User: The target is acidic phospholipase A2 daboiatoxin A chain from Daboia siamensis.

Target sequence: NFFQFAEMIVKMTGKEAVHSYAIYGCYCGWGGQGKPQDATDRCCFVHDCCYGTVNDCNPKMATYSYSFENGDIVCGDNNLCLKTVCECDRAAAICLGQNVNTYDKNYENYAISHCTEESEQC

Starting antibody Fv, numbered sequentially along each chain: VH: QVQLVQSGAEVKKPGASVKVSCKGSGYTFTSHYIHWVRQAPGQRLEWIGEILPEDGDTKYNQKFKGRVTLTVDISASTAYMELSSLRSEDTAVYYCARIADDYTSEEDEDIWGQGTLVTVSS VL: DVVMTQSPLSLPVTPGEPASISCRSSQSLETSRFGDLLNWYLQKPGQSPQLLIYGASYRYSGVPDRFSGSGSGTDFTLKISRVEAEDVGVYYCMQYLQAPFTFGQGTKVEIK

The predicted pose of the binder on its target:
């Protein structure tokens, strides 16, 4: 669920999830359009695409099993849909952490109206 | 136990400044946002801004831009709100608070200071 | 700024009866990744605000189960299944989607 995802983000980035990533760039937020603005925004774009592959459960509300081991996120014993959601969240949290050094405060609460380039497809 | 303890009531003349302190105890002061919220008599709660002590990162309500400064003294575990160019409409109770993204972690507690009455009279 | 509108502004109740408070936002508070960013607070007479509900529907630790939150997007509801004397005070919704964080006008709940 989204609280589990938020915990992953905090662990991987050291940043509070909602403060930093609820609305960022063109793809962290309200569905997204245009071109991802930076590497962090691209993490959100890829995460959206990953959620788009999920059909049998609600990715936002699905509670999966996971743990932290040796600085990594481990998706636990889950059915197929929950495993897919967990792996989507894991990949995104790792991606955000890998790009935290280029996080740009100017993209916080970025207006979708600035996202005017042709929308990138999954 | 986790506490936020604020400085005492202040009476000020229009045009003066006030600096309200908020001392945190019982938790890791540097890792949690401190929010400032005020309440004029009979009015709704109004958010002033926030600061993260570990890096001094701030956001301000634009209504107060240029008049409010949020700071911290990490060695004293104390946050400060300074409001300048005071007006009669700044008469209010000023609160500091910890407001988190979510409360699923045991480290994230809802904690408010006791409030500091600031009276601005001509 | 996101405008938060509560109704009713005054809610006299008989002890043991239910209460329902509405909160409407001027724009959707639903996020793609973190749900609805709305909290409910109670400010008892002479006290600081205290959290009741976070994320629109999740009870904060120690809050009695007679309190429940629901809604999504722009329309949210706080319900008290059976009002007790200790529940009197002013209830506020707050959005934390974007700065400045904004509160509703408050709903004063009192025993009649």
């Amino acid at each position: 669920n989204f609280f589990q995802f938020a915990e992953m983000i905090v662990k991987m980035t050291g940043k509070e999830a909602v403060h930093s990533y609820a609305i960022y760039g063109c793809y962290c937020g309200w569905g997204g359009q245009g071109k991802p603005q930076d590497a962090t925004d691209r993490c959100c774009f890829v995460h959206d695409c990953c959620y788009g592959t999920v059909n049998d459960c609600n990715p936002k509300m699905a509670t999966y099993s996971y743990s932290f081991e040796n600085g990594d996120i481990v998706c636990g014993d889950n059915n197929l849909c929950l495993k897919t959601v967990c792996e989507c969240d894991r990949a995104a949290a790792i991606c955000l952490g890998q790009n935290v050094n280029t996080y740009d405060k100017n993209y916080e609460n970025y207006a979708i109206s600035h996202c005017t380039e042709e929308s990138e497809q999954c | 136990q986790v506490q936020l303890v604020q400085s005492g009531a202040e009476v000020k003349k229009p045009g003066a400044s006030v600096k309200v302190s908020c001392k945190g105890s019982g938790y890791t002061f540097t890792s949690h946002y401190i929010h400032w919220v005020r309440q004029a008599p009979g009015q709704r709660l109004e958010w002033i801004g926030e600061i993260l002590p570990e890096d001094g990162d701030t956001k301000y309500n634009q209504k107060f831009k240029g008049r409010v400064t949020l700071t911290v003294d990490i060695s004293a575990s104390t946050a400060y709100m300074e409001l300048s160019s005071l007006r009669s409409e700044d008469t209010a109770v000023y609160y500091c608070a910890r407001i988190a993204d979510d409360y699923t972690s045991e480290e994230d507690e809802d904690i408010w200071g006791q409030g500091t009455l600031v009276t601005v009279s001509s | 700024d996101v405008v938060m509108t509560q109704s009713p502004l005054s809610l006299p109740v008989t002890p043991g009866e239910p209460a329902s408070i509405s909160c409407r936002s001027s724009q959707s508070l639903e996020t793609s990744r973190f749900g609805d960013l709305l909290n409910w607070y109670l400010q008892k007479p002479g006290q600081s605000p205290q959290l009741l509900i976070y994320g629109a529907s999740y009870r904060y630790s120690g809050v009695p189960d007679r309190f429940s939150g629901s809604g999504s997007g722009t329309d949210f509801t706080l319900k008290i299944s059976r009002v007790e004397a200790e529940d009197v005070g002013v209830y506020y919704c707050m959005q934390y989607l974007q700065a400045p964080f904004t509160f509703g006008q408050g709903t004063k709940v009192e025993i009649k």

Model: All structures and binding outcomes here are computed predictions, not measurements.

User: What do heavy-chain Lys59Arg and Asp101Ile do with light-chain Phe34Trp?

Model: Lys59 pairs with target Glu108, Asp101 hydrogen-bonds to target Ala17, Val18 and His19, and Phe34 fills a hydrophobic patch around target Ile9. Predicted binding is about unchanged, so the start remains the reference. Tryptophan reaches target Phe2 and Phe5, perhaps offsetting the lost heavy-chain polar bonds.

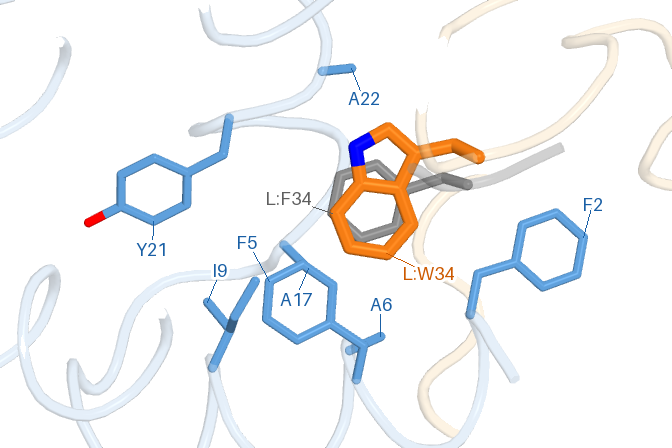
Light-chain Phe34Trp, old side chain gray and new orange, with target Phe2, Phe5 and Ile9 in blue. Dashes in these pictures mark polar contacts in a single prediction; the discussion ignores those that don't recur across predictions.

User: And heavy-chain Asp101His and Tyr103Glu with light-chain Tyr58Asn?

Model: Asp101 bonds to target residues 17–19, Tyr103 has no steady partner, and Tyr58 lies against target Phe2 and Phe3. Predicted binding is weaker. Histidine touches target Glu16 and Val18 without those bonds, and asparagine loses target Phe2; either loss could matter.

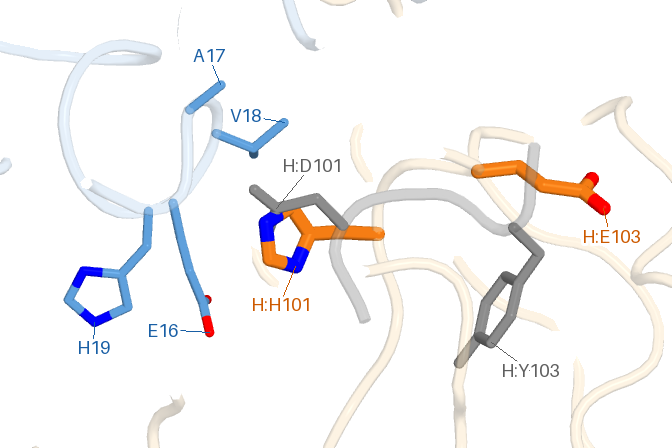
Heavy-chain Asp101His and Tyr103Glu with target Glu16 through His19.

User: What about light-chain Arg33Lys alone?

Model: Arg33 contacts target Phe5, Tyr27, Cys44 and His47 and forms a salt bridge with Asp48. Predicted binding stays similar. Lysine keeps everything except the bond to target Tyr27, which therefore seems dispensable.

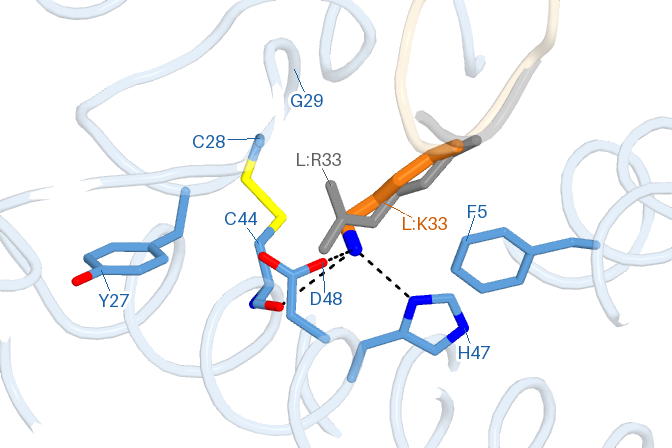
Light-chain Arg33Lys with target Tyr27, His47 and Asp48.

User: How does heavy-chain Glu50Asn fare with light-chain Glu30Met and Tyr58Val?

Model: Glu50 hydrogen-bonds to target His19, Glu30 grazes target Trp30 and Lys60, and Tyr58 covers target Phe2 and Phe3. This variant is expected to be a weaker binder. Asparagine and valine lose their contacts, probably through shorter reach, though their effects cannot be separated.

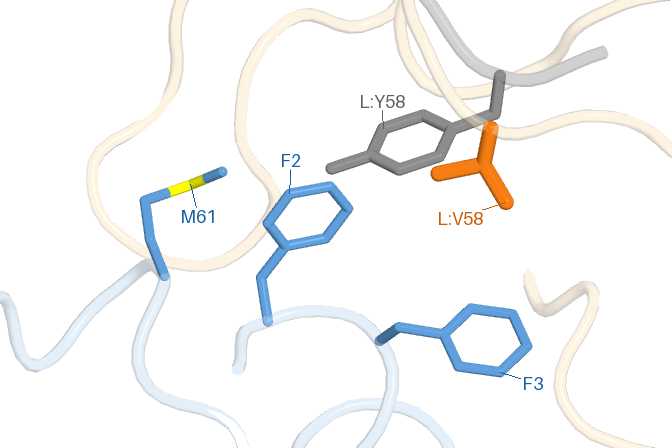
Light-chain Tyr58Val with target Phe2, Phe3 and Met61.

User: And light-chain Glu30Ile by itself?

Model: Glu30 only brushes target Trp30 and Lys60. Predicted binding is weaker. Isoleucine finds no steady partner, and nearby light-chain Ser32 loses its bond to target Gly29. The glutamate may help position the loop or attract the target lysine.

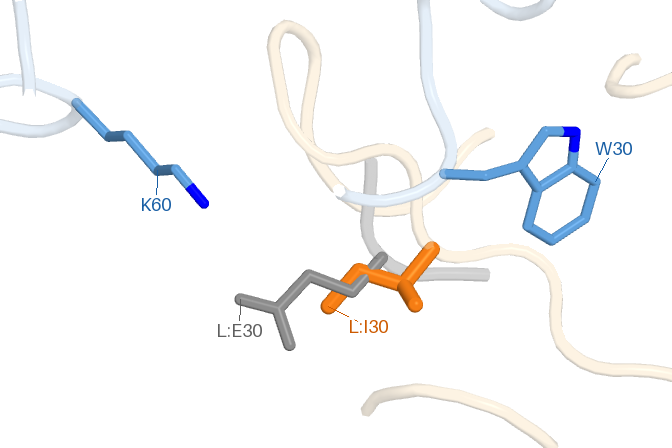
Light-chain Glu30Ile with target Trp30 and Lys60.

User: What happens with light-chain Ser28Ile, Ser32Leu and Gly35Tyr?

Model: Ser28 skims target Trp30, Ser32 bonds to target Gly29, and Gly35 grazes target Phe2. Predicted binding hardly changes. The larger residues meet target Trp30, Asp48, Phe2 and Phe3, but light-chain Phe34 loses target Ile9 and Tyr21, possibly cancelling the gain.

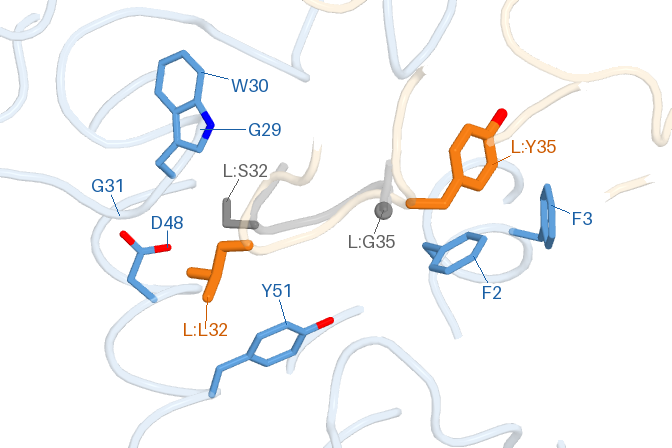
Light-chain Ser32Leu and Gly35Tyr with target Phe2, Phe3, Gly29 and Asp48.

User: What about heavy-chain Tyr33Ser?

Model: This tyrosine rests against target Glu16 and His19. The variant is expected to be a weaker binder. Serine bonds to target Glu16 through its backbone, but the ring's packing disappears, and heavy-chain Glu50 and Asp101 lose hydrogen bonds. The ring likely supports that network.

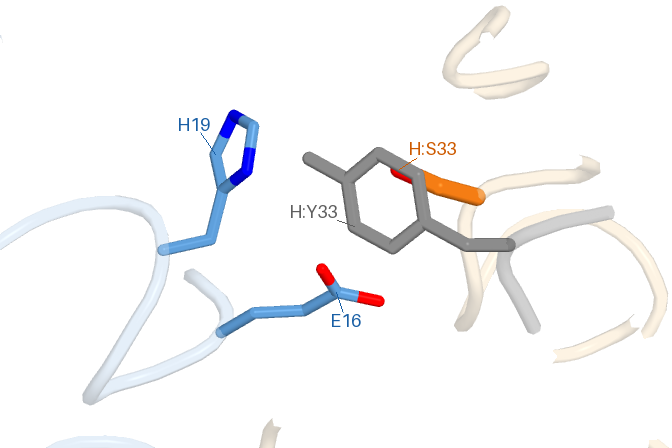
Heavy-chain Tyr33Ser with target Glu16 and His19.

User: And heavy-chain Glu50Thr and Asp57Glu with light-chain Arg33Gln?

Model: Glu50 bonds to target His19, while Asp57 and Arg33 form salt bridges with target Lys105 and Asp48, respectively. Predicted binding is much weaker. No reliable arrangement of the complex emerges, so new contacts are unknown. Disturbing several polar anchors together may be responsible.

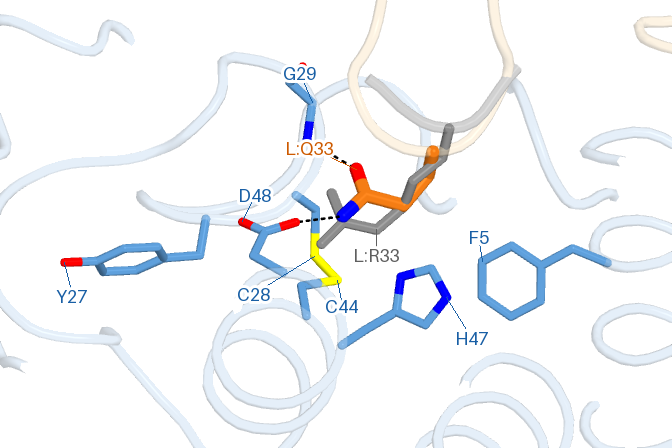
Light-chain Arg33Gln with target Cys44, His47 and Asp48.

User: What does heavy-chain Glu50Tyr do?

Model: Glu50's partner is target His19. Predicted binding is weaker with this replacement. Tyrosine bonds to and leans on that histidine, but heavy-chain Asp101 trades the histidine's side chain for its backbone, suggesting that the bulk disturbs neighbors.

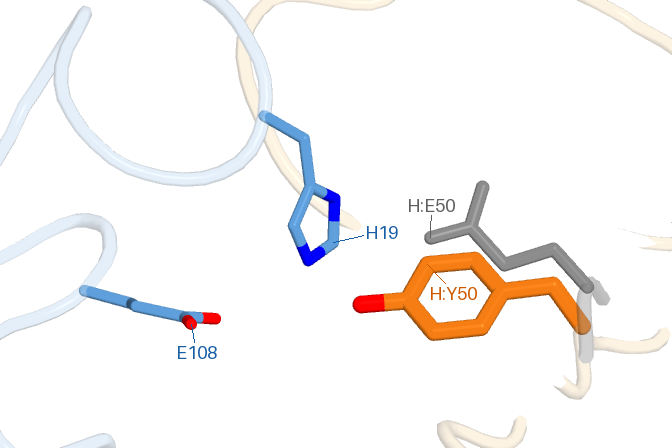
Heavy-chain Glu50Tyr with target His19 and Glu108.

User: And heavy-chain Asp101Thr?

Model: Asp101 bonds to target residues 17–19 and sits near target Glu16, another negative charge. Predicted binding is stronger, and this variant becomes the reference. Threonine hydrogen-bonds to target Glu16 and still touches Val18, while heavy-chain Asp102 gains a bond to target Ala17. Exchanging repulsion for a hydrogen bond probably helps; isoleucine and histidine, tried in combinations, remove the charge without making that bond.

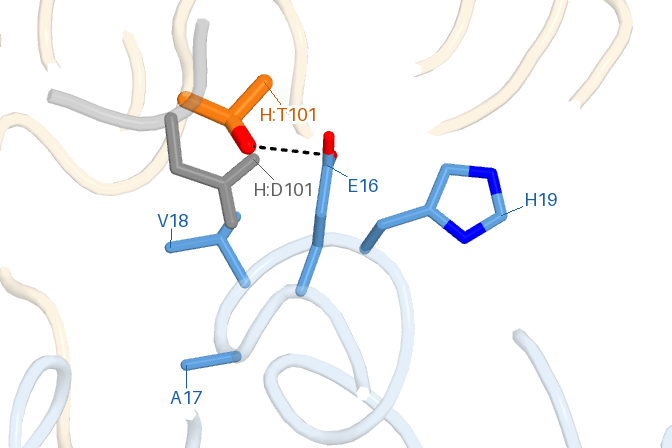
Heavy-chain Asp101Thr with target Glu16 through His19.

User: How about light-chain Glu30Val, Phe34Trp and Gly35Tyr?

Model: Glu30's backbone now bonds to target Trp30, Phe34 occupies the patch around target Ile9, and Gly35 skims target Phe2. This is expected to be a much weaker binder. Valine loses the bond, and both new rings press on target Phe2. Each ring appears in an earlier neutral variant, so crowding between them or losing Glu30 may be the cause.

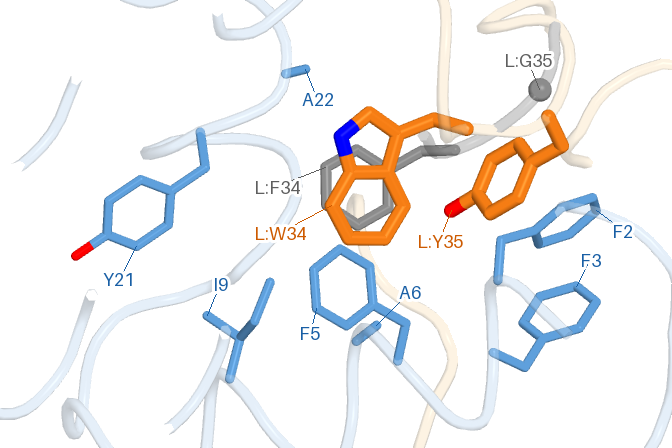
Light-chain Phe34Trp and Gly35Tyr with target Phe2, Phe3 and Ile9.

User: And heavy-chain Glu50His with light-chain Ser28Val and Gly35Met?

Model: Glu50 holds target His19, while Ser28 and Gly35 lightly touch target Trp30 and Phe2. Predicted binding is far weaker. Methionine reaches target Phe2, Lys60 and Met61, but histidine scarcely meets target His19, and heavy-chain Thr101 loses its contacts. Those losses plausibly outweigh the added packing.

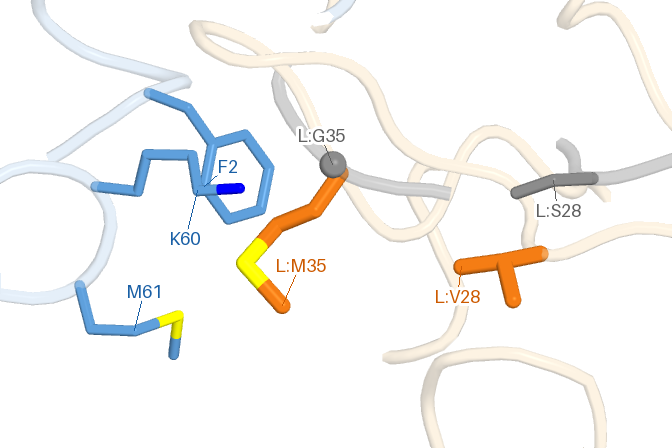
Light-chain Gly35Met and Ser28Val with target Phe2, Lys60 and Met61.

User: What about heavy-chain Thr104Val with light-chain Ser32Gln and Arg33Tyr?

Model: Thr104 touches target Ala6 and Glu7, Ser32 bonds to target Gly29, and Arg33 pairs with target Asp48. Predicted binding is slightly stronger, and all three replacements enter the reference. Valine adds target Phe3, glutamine bonds to target Gly31 and Asp48, and tyrosine adds target Cys28 while hydrogen-bonding to Asp48. Together these may repay the lost salt bridge.

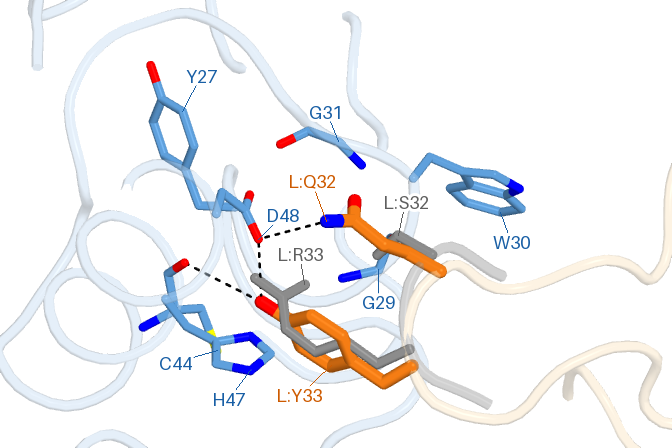
Light-chain Arg33Tyr and Ser32Gln with target Gly31, His47 and Asp48.

User: And heavy-chain Ser31Lys with light-chain Gln32Glu and Phe101Trp?

Model: Ser31 grazes target Glu16, Gln32 bonds to target Gly29, Gly31 and Asp48, and Phe101 has no steady target contact. The variant is expected to be a slightly stronger binder and becomes the reference. Glutamate keeps the glycine bonds but faces the like charge of target Asp48, and neither other replacement steadily touches the target. The contacts do not explain the gain.

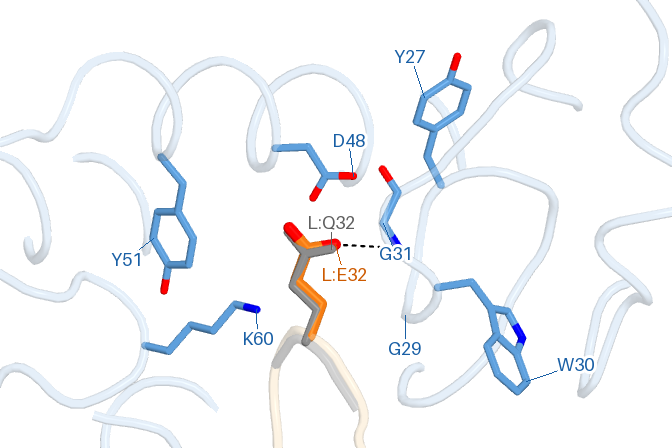
Light-chain Gln32Glu with target Gly29, Gly31 and Asp48.

User: What do heavy-chain Thr101Asp and light-chain Glu32Ser and Tyr33Arg do?

Model: Thr101 bonds to target Glu16, Glu32 to target Gly29 and Gly31, and Tyr33 to target Cys44 and Asp48. With these starting residues restored, predicted binding is much weaker. Arginine regains its salt bridge, but aspartate again faces target Glu16, and heavy-chain Asp102 loses its bonds to the target backbone. Renewed repulsion probably contributes.

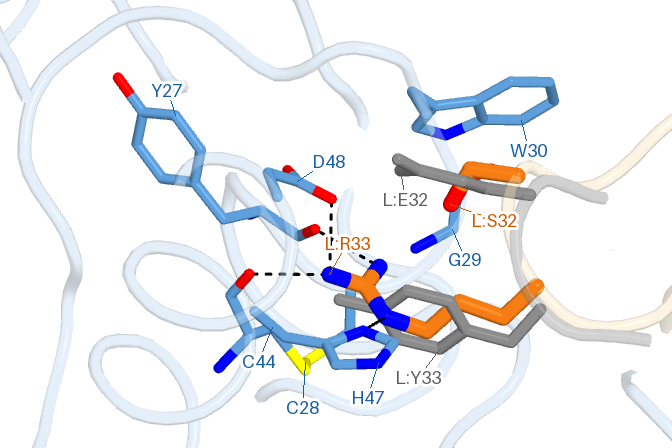
Light-chain Tyr33Arg and Glu32Ser with target Gly29, Cys44 and Asp48.

User: And light-chain Glu32His?

Model: Glu32 bonds to target Gly29 and Gly31, close to Asp48. Predicted binding is about the same, so the reference stands. Histidine bonds to target Asp48 and Lys60 but loses Gly31, apparently an even trade.

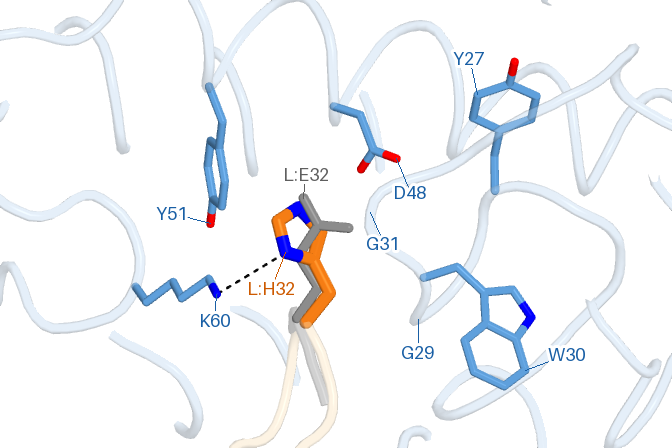
Light-chain Glu32His with target Gly31, Asp48 and Lys60.

User: Which design is best overall, and what does this target want?

Model: The best carries heavy-chain Ser31Lys, Asp101Thr and Thr104Val with light-chain Ser32Glu, Arg33Tyr and Phe101Trp. It is expected to be a much stronger binder than the start.

Its sequence: VH: QVQLVQSGAEVKKPGASVKVSCKGSGYTFTKHYIHWVRQAPGQRLEWIGEILPEDGDTKYNQKFKGRVTLTVDISASTAYMELSSLRSEDTAVYYCARIATDYVSEEDEDIWGQGTLVTVSS VL: DVVMTQSPLSLPVTPGEPASISCRSSQSLETEYFGDLLNWYLQKPGQSPQLLIYGASYRYSGVPDRFSGSGSGTDFTLKISRVEAEDVGVYYCMQYLQAPWTFGQGTKVEIK

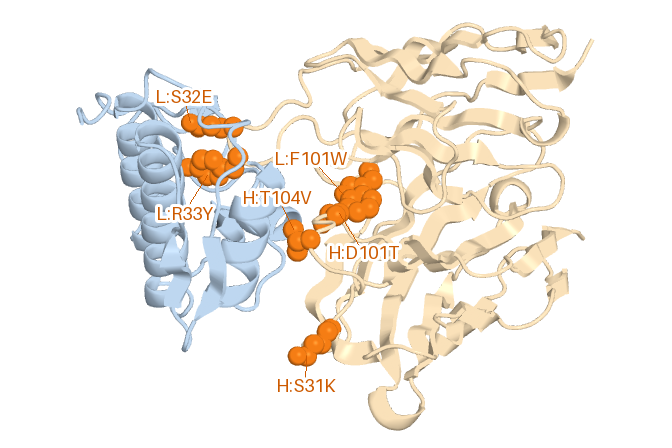
The final complex, target pale blue and binder pale orange, with side chains differing from the start as orange spheres.

On the heavy chain, the predictions favor Tyr33 and Glu50 around target His19, and a small, neutral hydrogen-bonding residue at 101 beside target Glu16; threonine there is the only gain isolated by a single replacement. Heavy-chain Asp102 bonds to the target backbone, Val104 adds hydrophobic packing, and Asp57 and Lys59 complement target Lys105 and Glu108.

On the light chain, they favor Phe34 in the hydrophobic patch, Tyr58 against target Phe3, and a residue at 33, such as tyrosine, that both packs near target His47 and bonds to Asp48. Light-chain position 32 tolerates variety, while Glu30 is worth keeping despite its sparse contacts.

They disfavor negative charge at heavy-chain 101, shrinking heavy-chain Tyr33, replacing heavy-chain Glu50 and, less certainly, enlarging light-chain 34 and 35 together.